# Editing a nanobody against ThiS

The site on ThiS, a thiamine biosynthesis protein, here from Actinomycetota, mixes two kinds of chemistry. Aromatic rings and prolines offer surfaces for nonpolar packing, but they lie beside lysine, arginine and aspartate side chains that need water or a polar partner. A binder has to cover the former without stranding the latter.

Target sequence: MTNVVQSVGKSLSVPTVTVKLPAAFHVLTGGRRQLPGEGENIRDVLVDVDRECPGVLDRLMDQEGSVKRYVNVYRNDNDIRGLDGLETKVENQDVIWIVPAVAGGSGTARIEESR

Starting nanobody: EVQLVESGGGVVQPGGSLRLSCAASGSIFGIDEMAWYRQAPGKQRELVALIEGDGEKMSADSVKGRFTISRVNAKDTVYLQMNSLRPEDTALYYCYMDIEKRDGPGMYWGQGTLVTVSS

Predicted complex (target, then binder):
Amino acid sequence: MTNVVQSVGKSLSVPTVTVKLPAAFHVLTGGRRQLPGEGENIRDVLVDVDRECPGVLDRLMDQEGSVKRYVNVYRNDNDIRGLDGLETKVENQDVIWIVPAVAGGSGTARIEESR
Amino acid sequence: EVQLVESGGGVVQPGGSLRLSCAASGSIFGIDEMAWYRQAPGKQRELVALIEGDGEKMSADSVKGRFTISRVNAKDTVYLQMNSLRPEDTALYYCYMDIEKRDGPGMYWGQGTLVTVSS
């Protein structure tokens, strides 16, 4: 009884989600392809992940605090650009996918061998 | 050197089905993530579906329930079964793979296979 109800509406137990990262991040994560993250929205989750693996946030966001053009972020099966972006709220056990994107779709110069 | 070759595109009527395949060839030490992206005229390339080396997968909401991604690791091949096709699925479909080579991992894209859905 007491263990279940500590307080109503408090974020003492913020959502815990799984963040899936492209292999390009493995140097920052010690080779892990996924990490747990805590937060009420995508931004807070990514900040939490960066605390464990410094440098992740810098690879994901530009100086204006927006997601960089060469990645996209999905909450479960939905692109967050169709939701509230980085302010998209998450729920416990959500999966956040960080996936490659090609801005403008052309990438023609070195399309076969992206580094 | 590594090459990705897509196949299976074509012209199909609405409601029809197609199966795309993409095989990687070359000096490959392993393949982590495989995926399909698509690009319609005038639009940005967008994720359609992805599948990890352990078989975990995700499909974008716009194709969920209609498209199924799968992979055969022994063949270094990814597939996309596309059912209940609609005109808005018309696009150039690209396979993507995160491939480990001798000099490290890299992101590889195919040249694309065209899917046209029209009556």

All structures and effects here come from structure prediction, with no binding measured. Residues are numbered sequentially along each chain, without an antibody numbering scheme, and edits are always to the binder.

At the start, the binder's CDR2 covers target Tyr74, Asp77 and Trp97 and forms salt bridges with target Lys20 and Arg33. CDR3 reaches target Ala23 and Pro100, while framework residues meet target Tyr74, Val99, Pro100 and Val102. Each round is compared with the running best, initially this design.

## Round 1: Met58Phe, Ser59Leu, Tyr108Phe

With Met58Phe, Ser59Leu and Tyr108Phe, the modelled interaction gets weaker, so the starting design stays. In CDR2, Phe58 packs against target Tyr74, Asp77 and Trp97 just as methionine does, and position 59 still only grazes target Asp77. In CDR3, position 108 trades target Glu113 for Ile111. These contacts do not explain the loss.

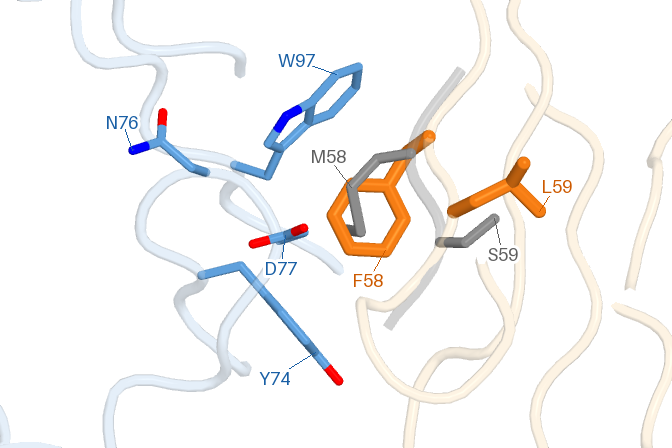
Met58Phe and Ser59Leu near target Tyr74, Asp77 and Trp97, with old side chains gray, new ones orange and target residues blue. Only one of the repeated predictions is pictured each time, with dashes for its possible hydrogen bonds; the text follows the consensus of the predictions, so the two can differ.

## Round 2: Met58Leu, Pro105Tyr, Tyr108Asn

Met58Leu, Pro105Tyr and Tyr108Asn weaken the modelled interaction and are dropped. Leu58 keeps methionine's partners, and Tyr105 in CDR3 gains packing on target Ala23, but Asn108 has no lasting contact. The binder's framework also loses Leu47's packing on target Val99 and Asp61's backbone hydrogen bond to target Asp77, which may outweigh the gain.

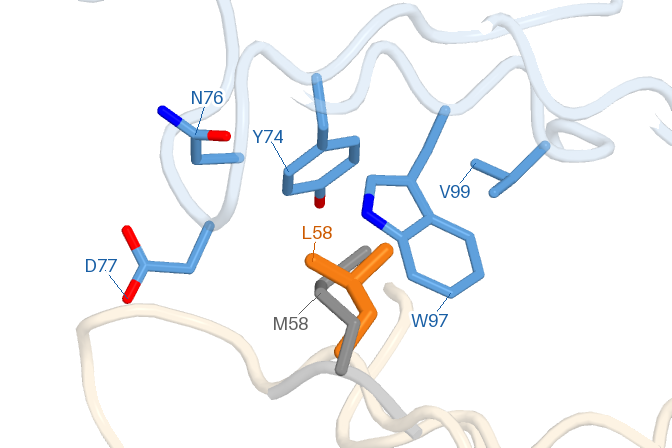
Met58Leu among target Tyr74, Asp77, Trp97 and Val99.

## Round 3: Lys57Leu, Met107Asp

After Lys57Leu and Met107Asp, the modelled interaction is far weaker, and neither is kept. No reliable pose emerges. Originally, Lys57 in CDR2 brushes target Trp97, and Met107 in CDR3 brushes target Pro100 and Glu113. An aspartate may be unwelcome beside a proline and another acid, though either edit could be responsible.

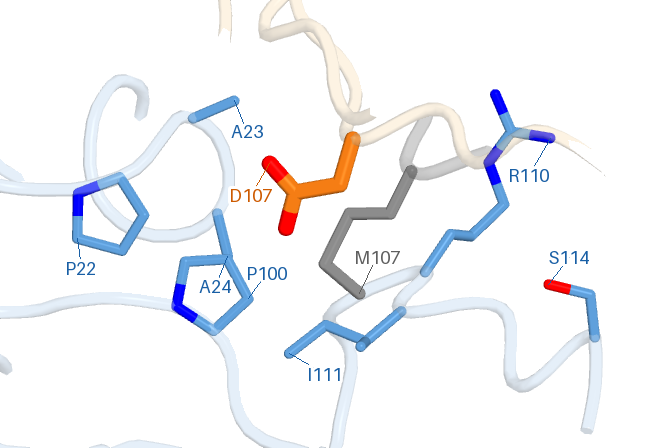
Met107Asp with target Ala23, Pro100 and Arg110.

## Round 4: Phe29Ile, Gly106Leu, Met107Gly

Phe29Ile, Gly106Leu and Met107Gly leave the modelled interaction about the same and are not adopted. Position 29 in CDR1 has no stable contact either way. The pose shifts, with Leu106 and Gly107 skimming target Ser114 and binder Pro105 settling on target Ala23. Met107 appears dispensable in this setting.

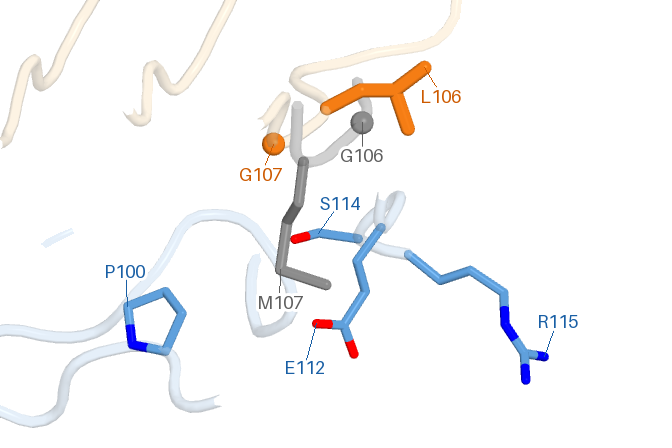
Met107Gly and Gly106Leu near target Pro100, Glu112 and Ser114.

## Round 5: Met58Glu, Asp98Lys

The modelled interaction gets much weaker with Met58Glu and Asp98Lys, and the pair is discarded. The model finds no dependable pose, so reasons must be inferred from the old contacts. Glu58 would put a negative charge against target Asp77 and two aromatic rings. In CDR3, Asp98 hydrogen-bonds to the backbone of target Ala23, and lysine cannot replace it as an acceptor.

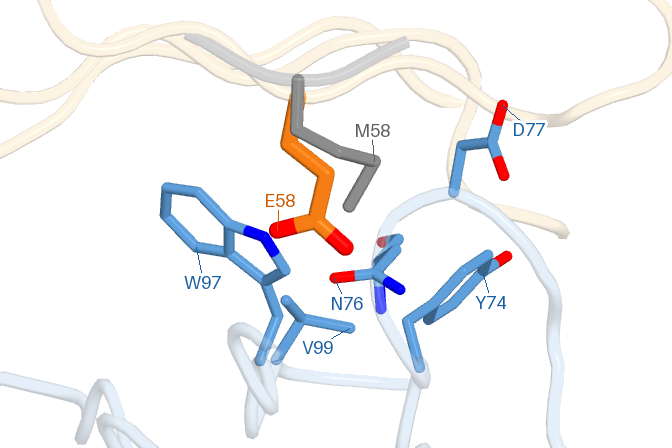
Met58Glu laid onto the earlier design's pose, with target Tyr74, Asp77 and Trp97.

## Round 6: Glu33Pro, Glu52Trp, Tyr108Ser

Glu33Pro, Glu52Trp and Tyr108Ser sharply weaken the modelled interaction and are set aside. The binder's placement becomes uncertain. Glu52 in CDR2 forms salt bridges with target Lys20 and Arg33, which a bulky, neutral tryptophan cannot do. Proline may also distort CDR1 where Glu33 grazes target Arg33 and Pro100, and serine offers less surface than Tyr108 to target Glu113.

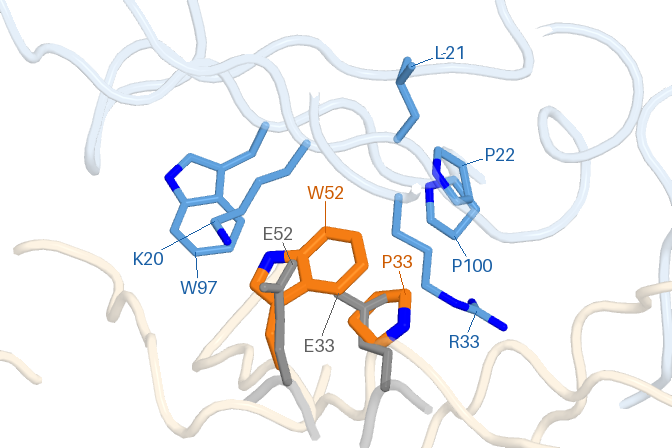
Glu52Trp and Glu33Pro with target Lys20, Arg33, Trp97 and Pro100.

## Round 7: Asp32Tyr, Met58Ile, Met107His

Combining Asp32Tyr, Met58Ile and Met107His gives a far weaker modelled interaction, and the running best is unchanged. Tyrosine removes the salt bridge from CDR1's Asp32 to target Arg33, branched isoleucine may fit target Tyr74 and Trp97 less readily than methionine, and histidine alters a marginal contact with target Pro100. Without a trustworthy pose, these effects cannot be separated.

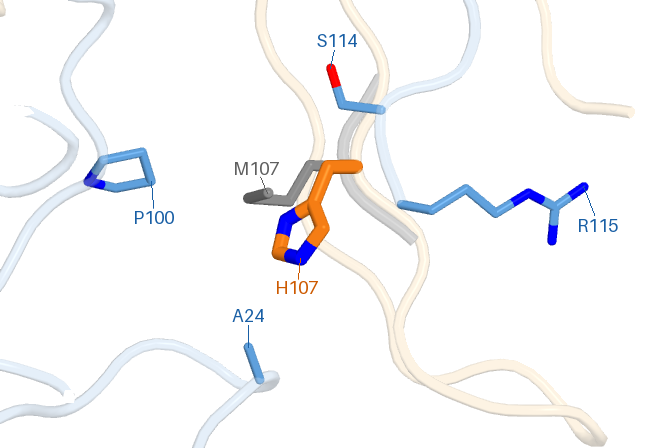
Met107His laid onto the earlier design's pose, near target Ala24, Pro100 and Ser114.

## Round 8: Met58Val, Asp98Arg, Asp103Leu

Met58Val, Asp98Arg and Asp103Leu make the modelled interaction much weaker and are not kept. Again the pose is unresolved. Valine has less reach than methionine toward target Tyr74 and Trp97, and arginine, like lysine, cannot accept a hydrogen bond from the backbone of target Ala23. Asp103 in CDR3 has no regular contact to lose.

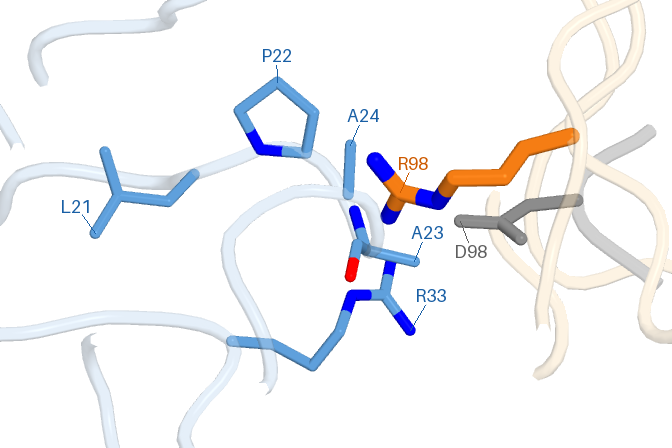
Asp98Arg beside target Pro22, Ala23 and Arg33.

## Round 9: Glu33Phe, Gly106Tyr

With Glu33Phe and Gly106Tyr, the modelled interaction gets much stronger, and this becomes the running best. Phe33 packs on target Pro100, which glutamate only grazes, and an aromatic face is a natural partner for a proline ring. Tyr106 lightly touches target Thr108, Ala109 and Arg110, where glycine has no contact. The pose shifts and binder Asp103 gains a backbone hydrogen bond to target Arg110, so the credit may be shared.

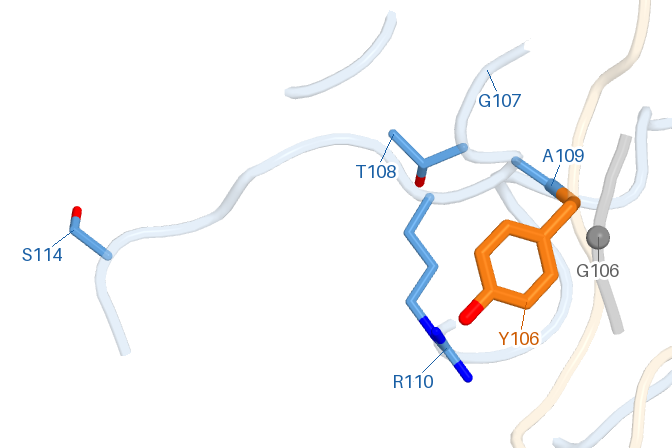
Gly106Tyr near target Thr108, Ala109 and Arg110.

## Round 10: Asp32Tyr, Met107Thr

Asp32Tyr and Met107Thr leave the modelled interaction far weaker and are dropped. Tyr32 gives up the salt bridge to target Arg33, but packs on target Ala23, His26 and Arg33 and hydrogen-bonds to that histidine. Thr107 loses methionine's packing on target Ala109. As the pose shifts, the binder also loses hydrogen bonds from Gln44 to target Arg81 and from Asp103 to target Arg110. These losses may outweigh what tyrosine adds.

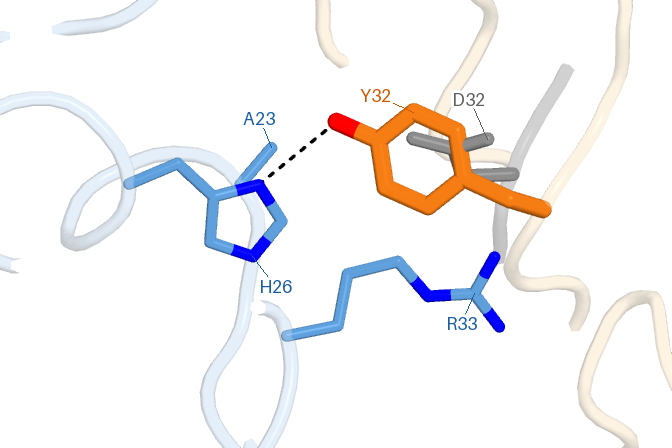
Asp32Tyr with target Ala23, His26 and Arg33.

## Round 11: Glu52Asp, Glu56Val, Tyr96Trp

The modelled interaction gets stronger with Glu52Asp, Glu56Val and Tyr96Trp, and all three are carried forward. The shorter Asp52 keeps the salt bridge to target Lys20 but releases target Arg33. Val56 in CDR2 trades its salt bridge for packing on target Lys20 and still covers target Trp97, while Trp96 in CDR3 stays on target Pro100.

The pose shifts, bringing binder Phe33 onto target Lys20, Leu21 and Pro22, although three framework hydrogen bonds disappear. One acid may be enough for that lysine, leaving its hydrocarbon stem to nonpolar neighbours.

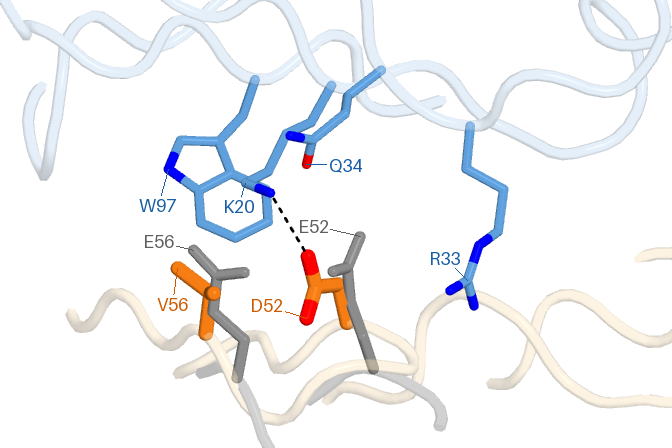
Glu52Asp and Glu56Val with target Lys20, Arg33 and Trp97.

## Round 12: Phe33Leu, Gly53Ser, Tyr106Leu

Phe33Leu, Gly53Ser and Tyr106Leu weaken the modelled interaction, so the running best stands. Phenylalanine packs on target Lys20, Leu21, Pro22 and Trp97, whereas leucine just brushes the tryptophan. Ser53 in CDR2 adds a hydrogen bond to target Arg33, and Leu106 packs on target Thr108 as well as Arg110, but these apparently cannot make up for the missing ring.

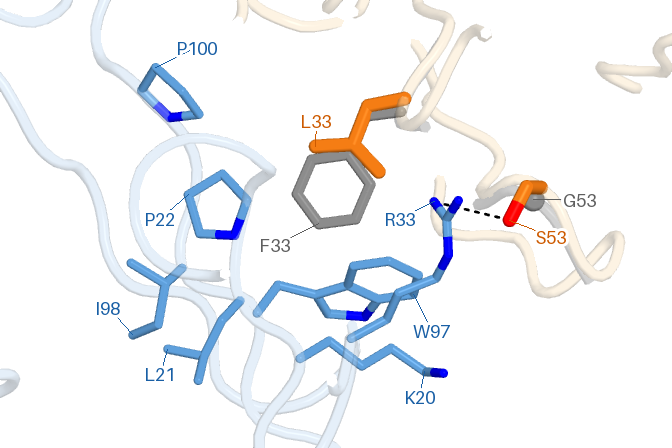
Phe33Leu and Gly53Ser with target Lys20, Pro22, Arg33 and Trp97.

## Round 13: Phe33Tyr, Pro105Leu, Tyr108Asn

A weaker modelled interaction follows Phe33Tyr, Pro105Leu and Tyr108Asn, and none is retained. Tyr33 hydrogen-bonds to the backbone of target Lys20 and Ile98, and its packing moves from target Lys20 and Leu21 toward Val99 and Pro100. Leu105 adds target Ala24 and Ile111, and Asn108 bonds to target Thr108. The richer contacts do not account for the loss, though burying a hydroxyl may carry a cost.

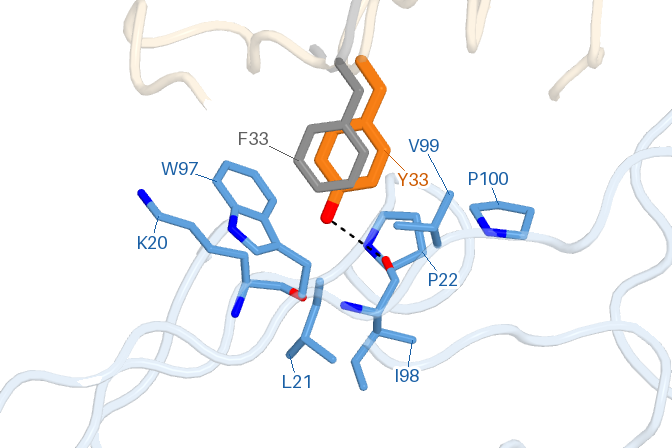
Phe33Tyr among target Lys20, Pro22, Trp97, Ile98 and Pro100.

## Round 14: Ser59Tyr, Trp96Phe, Tyr108Thr

Ser59Tyr, Trp96Phe and Tyr108Thr make the modelled interaction weaker and are left behind. Tyr59 loses serine's backbone hydrogen bond to target Asp77, Phe96 meets target Pro100 with a smaller ring, and Thr108 only skims target Gly107 and Thr108. The first two changes could explain the result, despite new framework contacts.

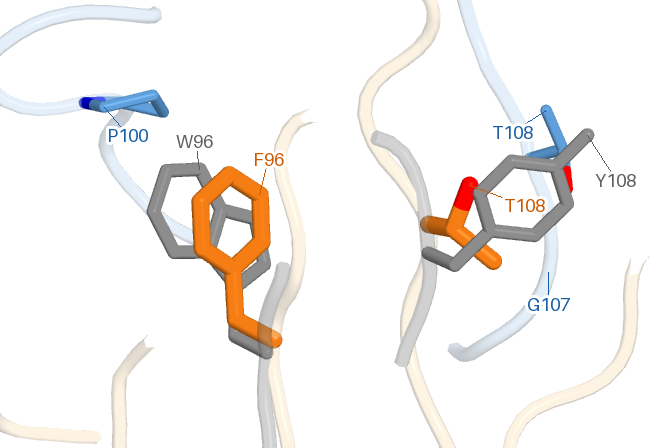
Trp96Phe and Tyr108Thr near target Pro100, Gly107 and Thr108.

## Round 15: Phe33Leu, Asp98Glu, Tyr106Asp

Under Phe33Leu, Asp98Glu and Tyr106Asp, the modelled interaction gets far weaker, and the running best holds. Glu98 preserves the hydrogen bond to the backbone of target Ala23. Leu33, however, only grazes target Pro22 and Trp97, and Asp106 loses tyrosine's packing on target Arg110 without forming a salt bridge. Removing the two rings is the likelier cause.

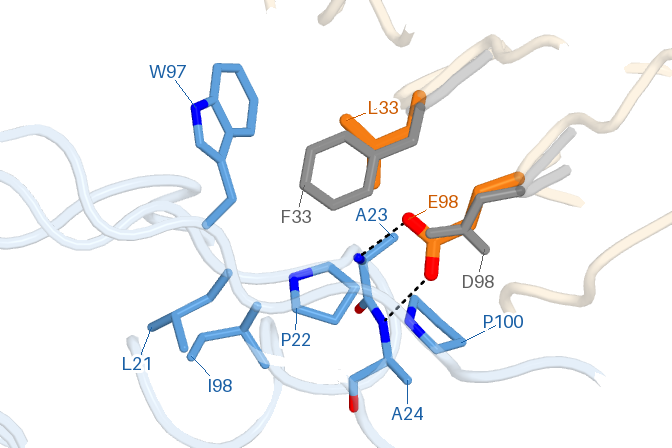
Phe33Leu and Asp98Glu with target Pro22, Ala23 and Trp97.

## Round 16: Ile31Val, Asp32Tyr, Tyr106Phe

Ile31Val, Asp32Tyr and Tyr106Phe strengthen the modelled interaction and are carried forward. In CDR1, Val31 gains a backbone hydrogen bond to target Arg33, while Tyr32 packs on target Pro22, Ala23 and Arg33 and hydrogen-bonds to target His26. Phe106 moves from target Arg110 to the nonpolar Ala23 and Ala24, and binder Glu100 comes against target His26.

Unlike in rounds 7 and 10, Asp32 here has only glancing contacts and no salt bridge to give up. That, along with the different companion edits, may explain why tyrosine is now accommodated.

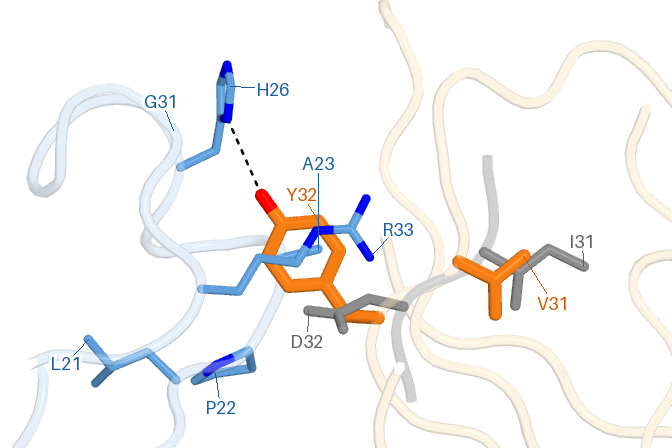
Asp32Tyr and Ile31Val with target Pro22, Ala23, His26 and Arg33.

## The resulting design

The best design overall comes from round 16 and carries Ile31Val, Asp32Tyr, Glu33Phe, Glu52Asp, Glu56Val, Tyr96Trp and Gly106Phe. Its modelled interaction is far stronger than the starting one, and its interface is predicted with confidence.

Final sequence: EVQLVESGGGVVQPGGSLRLSCAASGSIFGVYFMAWYRQAPGKQRELVALIDGDGVKMSADSVKGRFTISRVNAKDTVYLQMNSLRPEDTALYYCWMDIEKRDGPFMYWGQGTLVTVSS

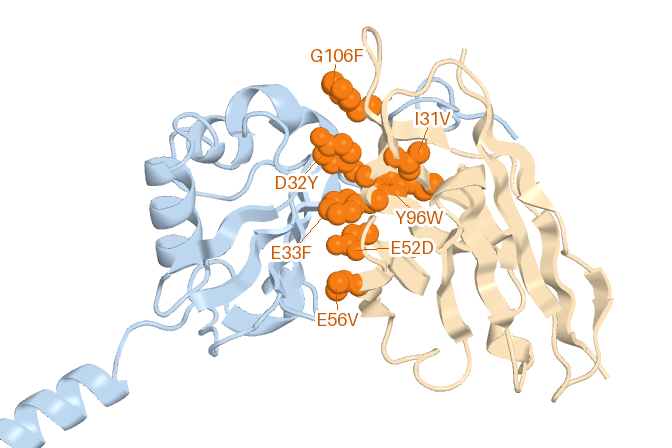
The final complex, with the target pale blue, the binder pale orange and side chains that differ from the start as orange spheres.

## What this target wants

The predictions favor aromatic cover of the target's nonpolar patches. Binder Phe33 spans target Lys20, Leu21, Pro22 and Trp97, Trp96 covers target Val99 and Pro100, and Phe106 lies on target Ala23 and Ala24. Tyr32 suits the edge by target His26, but only in the later pose. Binder Leu50, Val56 and a flexible Met58 surround target Trp97.

The favored designs also keep a few polar anchors on the binder: an acid at 52 for target Lys20, an acceptor at 98 for the backbone of target Ala23, and Ser59 and Lys64 for target Asp77.

The predictions argue against a positive charge at 98, tryptophan at 52, leucine or tyrosine in place of Phe33, and replacing Met58. Every edit is tested in company, so these preferences are inferences, and extra contacts alone do not ensure a stronger modelled interaction.